Editing a minibinder against TusB

The target is the sulfurtransferase complex subunit TusB from Methanobacteriaceae.

Target sequence: MHVGFILTKTPSEEGFNTFLKFLKIYLGNTEVSIYLIGNGVYCFRSGHYVSEIIIEMLNDPNNSINMYVCRDDLKARGLTVDVFVNNVEQFITYDELVRDIMENIDQVLSF

Starting minibinder: MSEEEEEEEIEEEAKGFAERLEGLKEEYMREKKSPRKIRIFEVLEGILLKNFRESRRLQIALERERERQ

The two are predicted to dock like this:
């Protein structure tokens, strides 16, 4: 089973903790893809304390996590890909995201 | 450009993007994707259109700020 998490909110907004709780429920048993779009592109930046949580999850060999970020949403906010922790793939246009989800994802959760 | 003209430009761009999404939806329906997958597509449409508009507003604001400097 492959679950897609669409994250549109910053770490300081309501719902981010709910995202983390759902992520922990799915890890270990499910392949997970996380799509950072909109304001979600502020998540998981290098040096942010919340990013330490995701780094531990990414480094756990029992977990299967893919992370993607929308380049256009980064540019609109004055960010570059260099701000992220390792393992974030760049270059998801919205078209690429749609195709990836329609081809590979069994369930979508949005936060 | 006025704020009204900016919103009109953003809405025109969003209509173009929405038309592209509708074309993809028709394509997936012709491929007989399951009703569940079509519902996922519809959720994506709403999320992506909202974020498209928001990001365009931010991009225009960022460009204006750079031009003033």
């Amino acid at each position: 089973m492959h679950v897609g998490f669409i994250l549109t909110k910053t770490p300081s907004e309501e719902g981010f903790n709910t995202f983390l709780k759902f992520l922990k429920i799915y890890l270990g048993n499910t392949e997970v893809s996380i799509y950072l779009i909109g304001n979600g592109v502020y998540c998981f930046r290098s040096g942010h304390y919340v990013s330490e949580i995701i780094i531990e999850m990414l480094n756990d060999p029992n977990n299967s996590i893919n992370m993607y970020v929308c380049r256009d949403d980064l540019k609109a906010r004055g960010l570059t890909v260099d701000v992220f922790v390792n393992n974030v793939e760049q270059f998801i246009t919205y078209d690429e995201l749609v195709r990836d989800i329609m081809e590979n994802i069994d369930q979508v959760l949005s936060f | 450009m006025s704020e009204e003209e900016e919103e009109e430009e953003i809405e025109e761009e969003a209509k173009g993007f929405a038309e592209r999404l509708e074309g993809l939806k028709e394509e997936y329906m012709r491929e007989k994707k399951s009703p569940r997958k079509i519902r996922i597509f519809e959720v994506l449409e709403g999320i992506l259109l909202k974020n498209f508009r928001e990001s365009r507003r931010l991009q225009i604001a960022l460009e204006r700020e750079r031009e003033r400097q």

All structures and outcomes here are computed predictions, with nothing measured in a lab.

The first candidate makes two edits in the binder's second helix, Phe41→Leu and Phe52→Thr. Phe41 rests against the target's Val98 and Met102, and Phe52 against its Tyr94. Summary for this pair: a predicted setback. The binder settles into a different pose, with Leu41 touching Val98, Arg99 and Met102, and Thr52 meeting Thr8, Ile37 and Gly38 instead of Tyr94. Removing two aromatic rings may leave too little bulk to hold the original arrangement, though either edit could be responsible. The starting design remains the baseline.

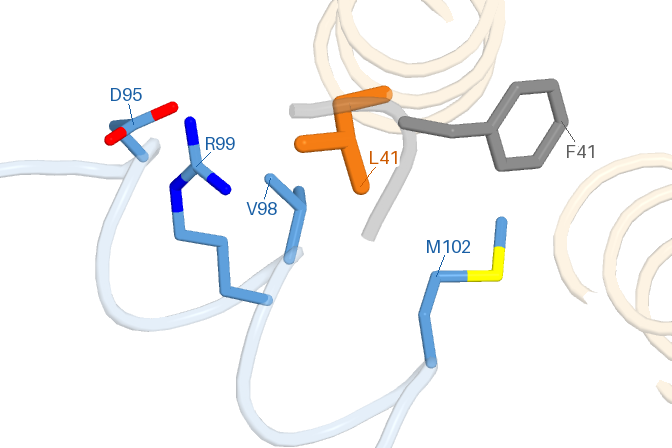
Phe41→Leu near the target's Asp95, Val98, Arg99 and Met102, with the old binder laid onto the new pose, the old side chain gray, the new one orange and target residues blue. Each close-up shows one of several predicted models, with close polar atoms joined by dashes; the text goes by what most predictions agree on, which may be fewer bonds.

Next come Arg20→Lys in the first helix and Leu48→Tyr in the second. Arg20 forms a salt bridge with the target's Asp95, while Leu48 nestles against Tyr94 and Leu97. Set against the baseline, this candidate is predicted to underperform badly. It yields no reliable pose, so there are no new contacts to read. Lysine keeps the positive charge, which makes the bulkier, more polar tyrosine the likelier culprit, but the pair cannot establish that.

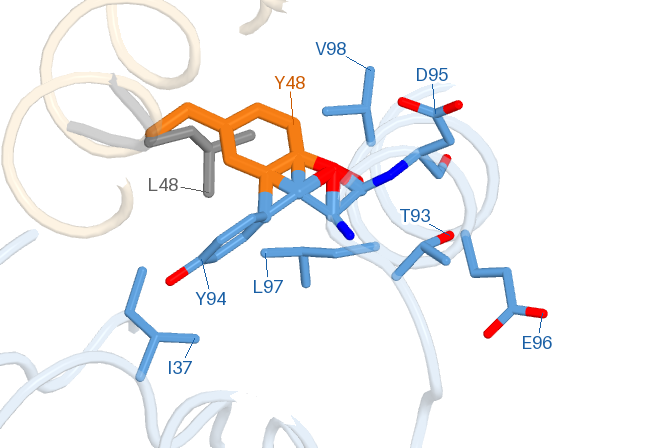
Leu48→Tyr among target residues including Ile37, Tyr94, Leu97 and Val98.

Lys37→Arg changes a second-helix residue that lies against the target's Met102 and hydrogen-bonds to the backbone of Ile101, Met102 and Ile105. For this binder, the edit is predicted to be binding-neutral. Arginine keeps all those contacts and adds a salt bridge to Asp106, while the binder's Asn51 loses touch with Gly38. Both side chains seem able to supply the backbone hydrogen bonds, and the extra charge pair brings no clear gain. Lys37 stays.

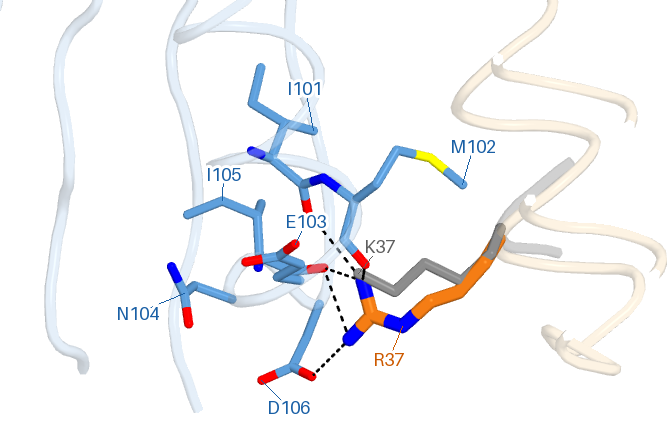
Lys37→Arg beside the target's Ile101, Met102, Ile105 and Asp106.

Another candidate combines Leu24→Phe and Leu44→Arg. Leu24, in the first helix, only grazes the target's Val98 and Arg99, and Leu44, in the second, sits against Ile101. Summary for these edits: an expected setback. Phe24 now contacts Asp95, Val98 and Arg99. Arg44 leaves Ile101 to lie against Val108, hydrogen-bonding to that residue's backbone and to Ser110. Some packing appears elsewhere, but the binder's Arg36 and Lys37 lose their bonds to the backbone of Asp106 and Ile101, respectively. Putting a charge in place of a hydrophobic contact may cost more than the new bonds return.

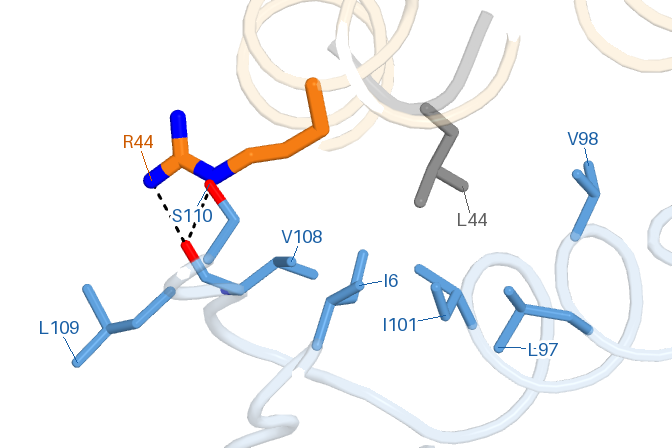
Leu44→Arg with the target's Ile6, Ile101, Val108 and Ser110.

Ile40→Arg and Asn51→Gln both fall in the second helix, where Ile40 touches the target's Val108 and Asn51 touches Gly38. In the predictions, this set underperforms the baseline. Arg40 keeps Val108 and bonds to the backbone of Ile105 and Asp106, Gln51 reaches Thr8, Ile37 and Tyr94, and the binder's Glu27 pairs with Arg99. However, Arg36 loses its bond to Asp106, and Lys37 loses both its Ile101 bond and its packing against Met102. Arg40 may be competing with its neighbors for the same stretch of target, although Gln51 could contribute too.

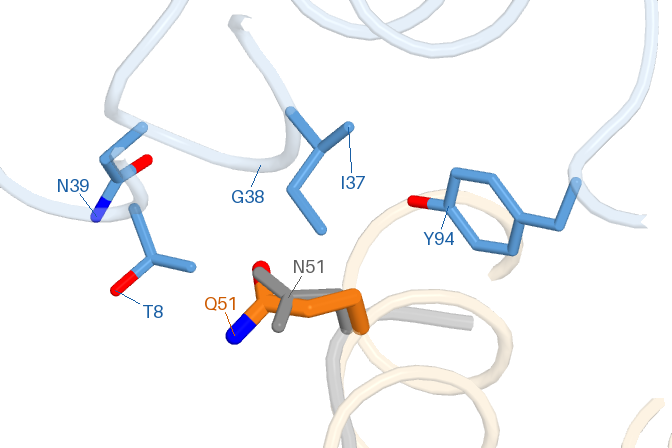
Asn51→Gln near the target's Thr8, Ile37, Gly38 and Tyr94.

The next pair is Leu21→Arg and Ile47→Val. Leu21, in the first helix, just brushes the target's Val98, and Ile47, in the second, leans on Ile6 in a target strand. For this binder, the pair is predicted to hinder binding. Arg21 makes fuller contact with Val98, but Val47 gives up Ile6 and only skims Thr8 and Ser110. Valine is one carbon shorter than isoleucine, so lost reach is a plausible cause, as is the new charge beside hydrophobic Val98.

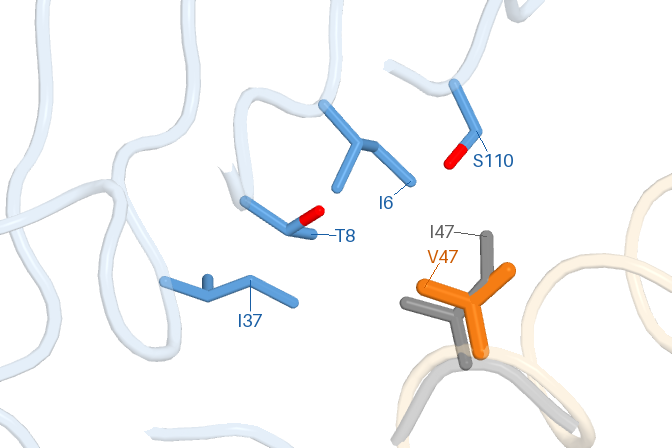
Ile47→Val with the target's Ile6, Thr8, Ile37 and Ser110.

Leu44→Met, made alone, replaces the binder's contact with the target's Ile101 with another hydrophobic side chain. Summary for Leu44→Met: a large predicted setback. No trustworthy pose emerges, leaving no contacts to explain it. Methionine is unbranched and more flexible, so one inference is that this site needs leucine's compact, branched shape as well as its hydrophobicity. That would also fit the result with arginine here.

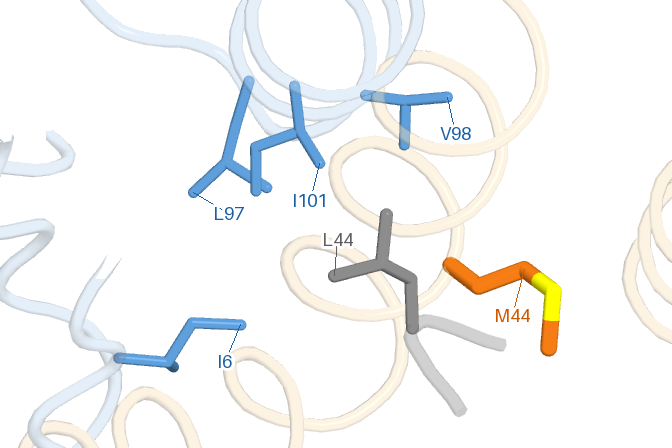
Leu44→Met laid onto the earlier design's pose, beside the target's Ile6, Leu97, Val98 and Ile101.

Leu48→Arg and Ser55→Glu put two charges into the second helix. Leu48 sits against the target's Tyr94 and Leu97, and Ser55 hydrogen-bonds to Asp73 and Arg77. This candidate is expected to fall far below the baseline. The binder cannot be placed with confidence. Arginine would bring a charge to a hydrophobic patch, and glutamate would put a negative charge near Asp73, so either could be at fault. Both candidates that replace Leu48 with something larger and more polar have now lost their pose.

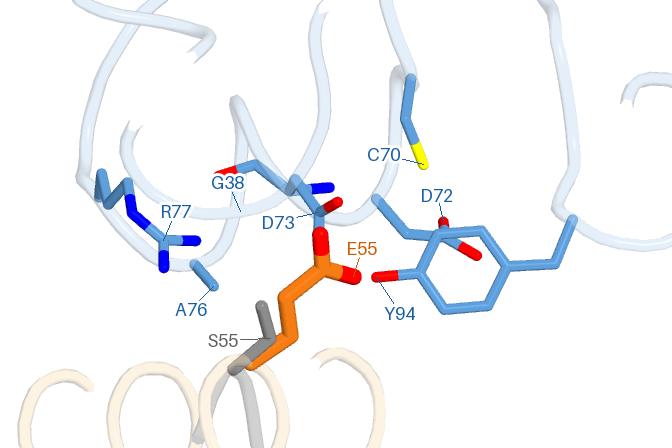
Ser55→Glu laid onto the earlier design's pose, near the target's Asp72, Asp73, Ala76, Arg77 and Tyr94.

Phe17→Trp enlarges a first-helix ring that rests on the target's Tyr94. For this binder, the edit hinders predicted binding. Tryptophan keeps Tyr94 and adds a hydrogen bond to Asp95, while the binder's Leu21 gains contact with Val98 and its Asn51 with Ile37. These contacts do not explain the decline, a reminder that adding interactions need not improve a design.

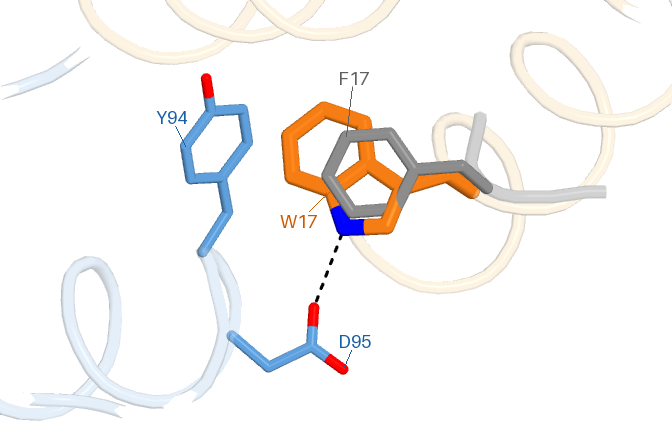
Phe17→Trp beside the target's Tyr94 and Asp95.

Leu24→Phe now appears alone, replacing the leucine that sits at the fringe of the target's Val98 and Arg99. Summary for Leu24→Phe: a neutral change in the predictions. The ring again contacts Asp95, Val98 and Arg99, and the binder's Leu21 closes on Val98. This position seems to have room for extra bulk without rewarding it, which points to Arg44 as the main problem in the earlier pairing. The baseline keeps Leu24.

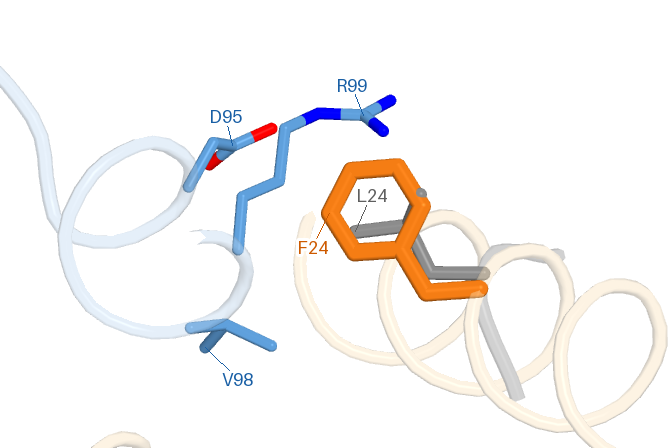
Leu24→Phe with the target's Asp95, Val98 and Arg99.

The following candidate carries Leu44→Glu and Asn51→Ser, altering the residues that meet the target's Ile101 and Gly38. Its predicted standing is far below the baseline. Glu44 trades Ile101 for contact with Val108 and a hydrogen bond to Ser110, much as arginine does. Ser51 bonds to the Gly38 backbone and to Tyr94, and the first helix gains some packing, but the binder's Lys37 loses its bond to Ile101. Serine's share is unknown, yet residues of either charge at position 44 abandon Ile101, suggesting that polar bonds are a poor substitute for leucine's fit.

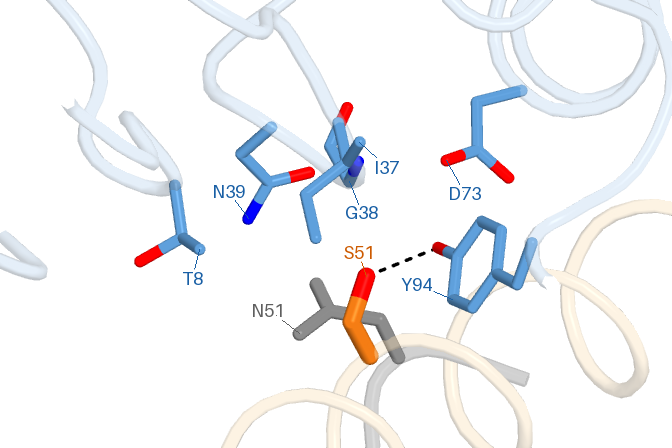
Asn51→Ser near the target's Thr8, Ile37, Gly38 and Tyr94.

Arg20→Lys, on its own, changes the binder's salt-bridge partner for the target's Asp95. For this binder, the swap is modelled as binding-neutral. Lysine preserves the bridge and also lies against Asp95, so either positive side chain appears to serve. This strengthens the case that Tyr48 drove the large drop when the two edits came together. Arg20 is retained.

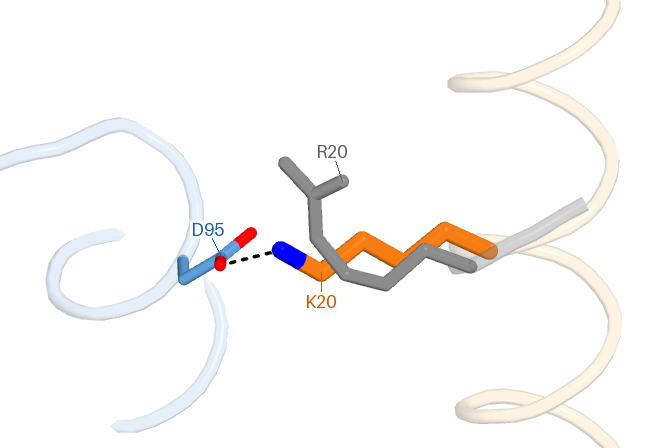
Arg20→Lys beside the target's Asp95.

Leu44→Met and Ile47→Leu are two chemically conservative edits to the second-helix residues touching the target's Ile101 and Ile6. Summary for the pair: a severe predicted setback. Once more the pose is too uncertain to interpret. Met44 alone has the same effect, so all we learn about Leu47 is that it does not rescue the design.

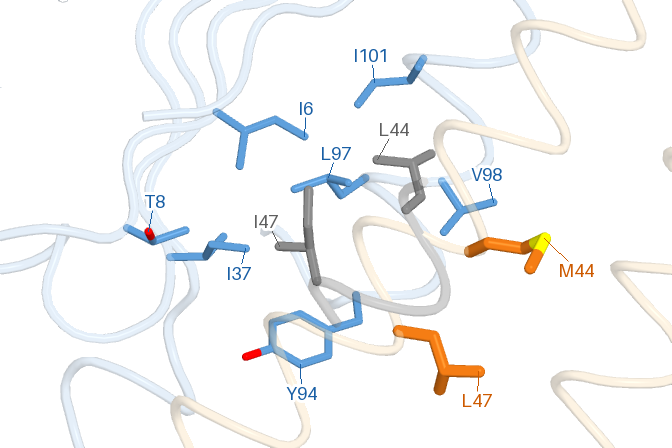
Leu44→Met and Ile47→Leu laid onto the earlier design's pose, among target residues including Ile6, Leu97 and Ile101.

Phe41→Leu is next paired with Ser55→Asn. Phe41 covers the target's Val98 and Met102, and Ser55 bonds to Asp73 and Arg77. This set is predicted to roughly match the baseline. Asn55 keeps both hydrogen bonds, adds one to Tyr94 and fits against Asp73 and Ala76. Leu41 holds only Met102, and although the binder's Leu21 picks up Val98, Lys37 loses its Ile101 bond and Asn51 its Gly38 contact. Gains and losses may be cancelling, and the baseline is unchanged.

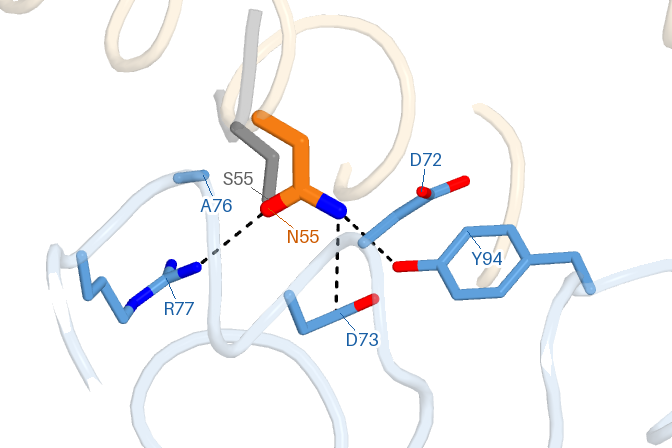
Ser55→Asn in the paired candidate, with the target's Asp73, Ala76, Arg77 and Tyr94.

Ser55→Asn is then made alone, replacing the small hydroxyl side chain that links the binder to the target's Asp73 and Arg77. For this binder, the edit is predicted to help binding. Asparagine again bonds to Asp73, Arg77 and Tyr94 and sits against Asp73 and Ala76, while the binder's Asn51 shifts from Gly38 to Ile37. Its neutral amide can donate and accept hydrogen bonds, which probably suits a site holding both charges better than glutamate does, and it reaches farther than serine. The comparison also suggests that Leu41 offsets this gain in the previous candidate. The Asn55 design becomes the baseline.

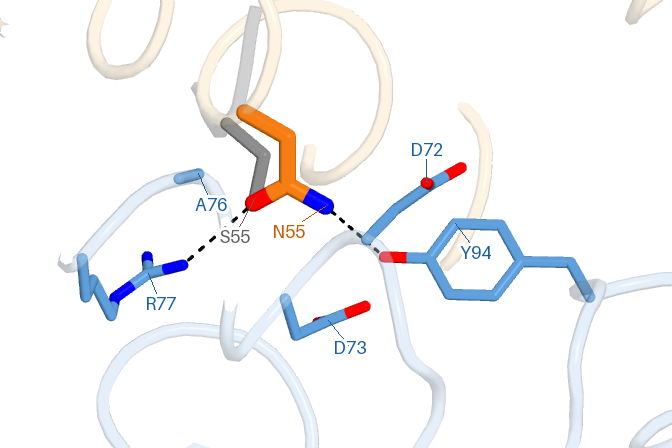
Ser55→Asn alone, with the target's Asp73, Ala76, Arg77 and Tyr94.

On that baseline come Lys33→Phe and Phe41→Leu. Lys33, in the loop between the binder's helices, makes only slight contact with the target's Met102, while Phe41 lies against Val98 and Met102. Summary for these edits: a predicted improvement. Phe33 settles against Met102 and Glu103, and Leu41 keeps both of its predecessor's partners. In the first helix, Leu24 gains contact with Val98, Glu27 forms a salt bridge with Arg99, and Tyr28 hydrogen-bonds to Glu103. An aromatic ring is a good partner for methionine, and the smaller Leu41 may let the first helix settle closer, but neither edit is tested alone. Both are carried forward.

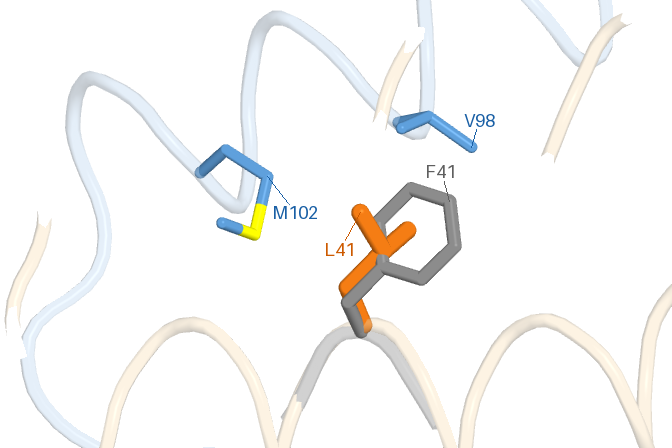
Phe41→Leu beside the target's Val98 and Met102.

The best design overall thus carries Lys33→Phe, Phe41→Leu and Ser55→Asn. It is predicted to be far better than the start, with a confidently modelled interface.

Final sequence: MSEEEEEEEIEEEAKGFAERLEGLKEEYMREKFSPRKIRILEVLEGILLKNFRENRRLQIALERERERQ

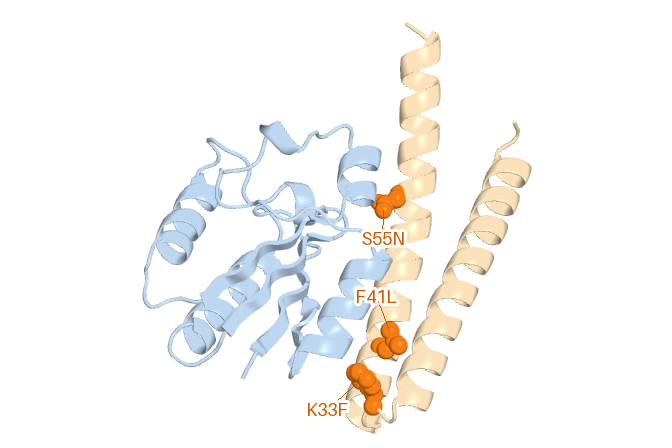
The final complex, with the target pale blue, the binder pale orange and the side chains that differ from the start as orange spheres.

Against TusB, the predictions favor a hydrophobic core supplied by the binder's second helix: Ile40 on the target's Val108, Leu44 on Ile101, Ile47 on Ile6, and Leu48 on Tyr94 and Leu97. The evidence is strongest for Leu44, where even methionine fares badly. Around the target's Met102, they favor the binder's Phe33 and Leu41 as a pair, alongside Tyr28.

The polar positions call for specific partners. The binder's position 55 does best with asparagine among the target's Asp73, Arg77 and Tyr94. Lysine or arginine serves at position 20, facing Asp95, and at position 37, where it joins Arg36 in bonding to the target backbone between Ile101 and Asp106. In the first helix, position 17 prefers phenylalanine to tryptophan against Tyr94, while position 24 accepts leucine or phenylalanine.

The predictions argue against charges in the hydrophobic core, a larger residue at position 48, and trimming Ile47 or Phe52, although each of these is seen only alongside a second edit. Above all, they discourage giving up well-fitted packing for extra hydrogen bonds.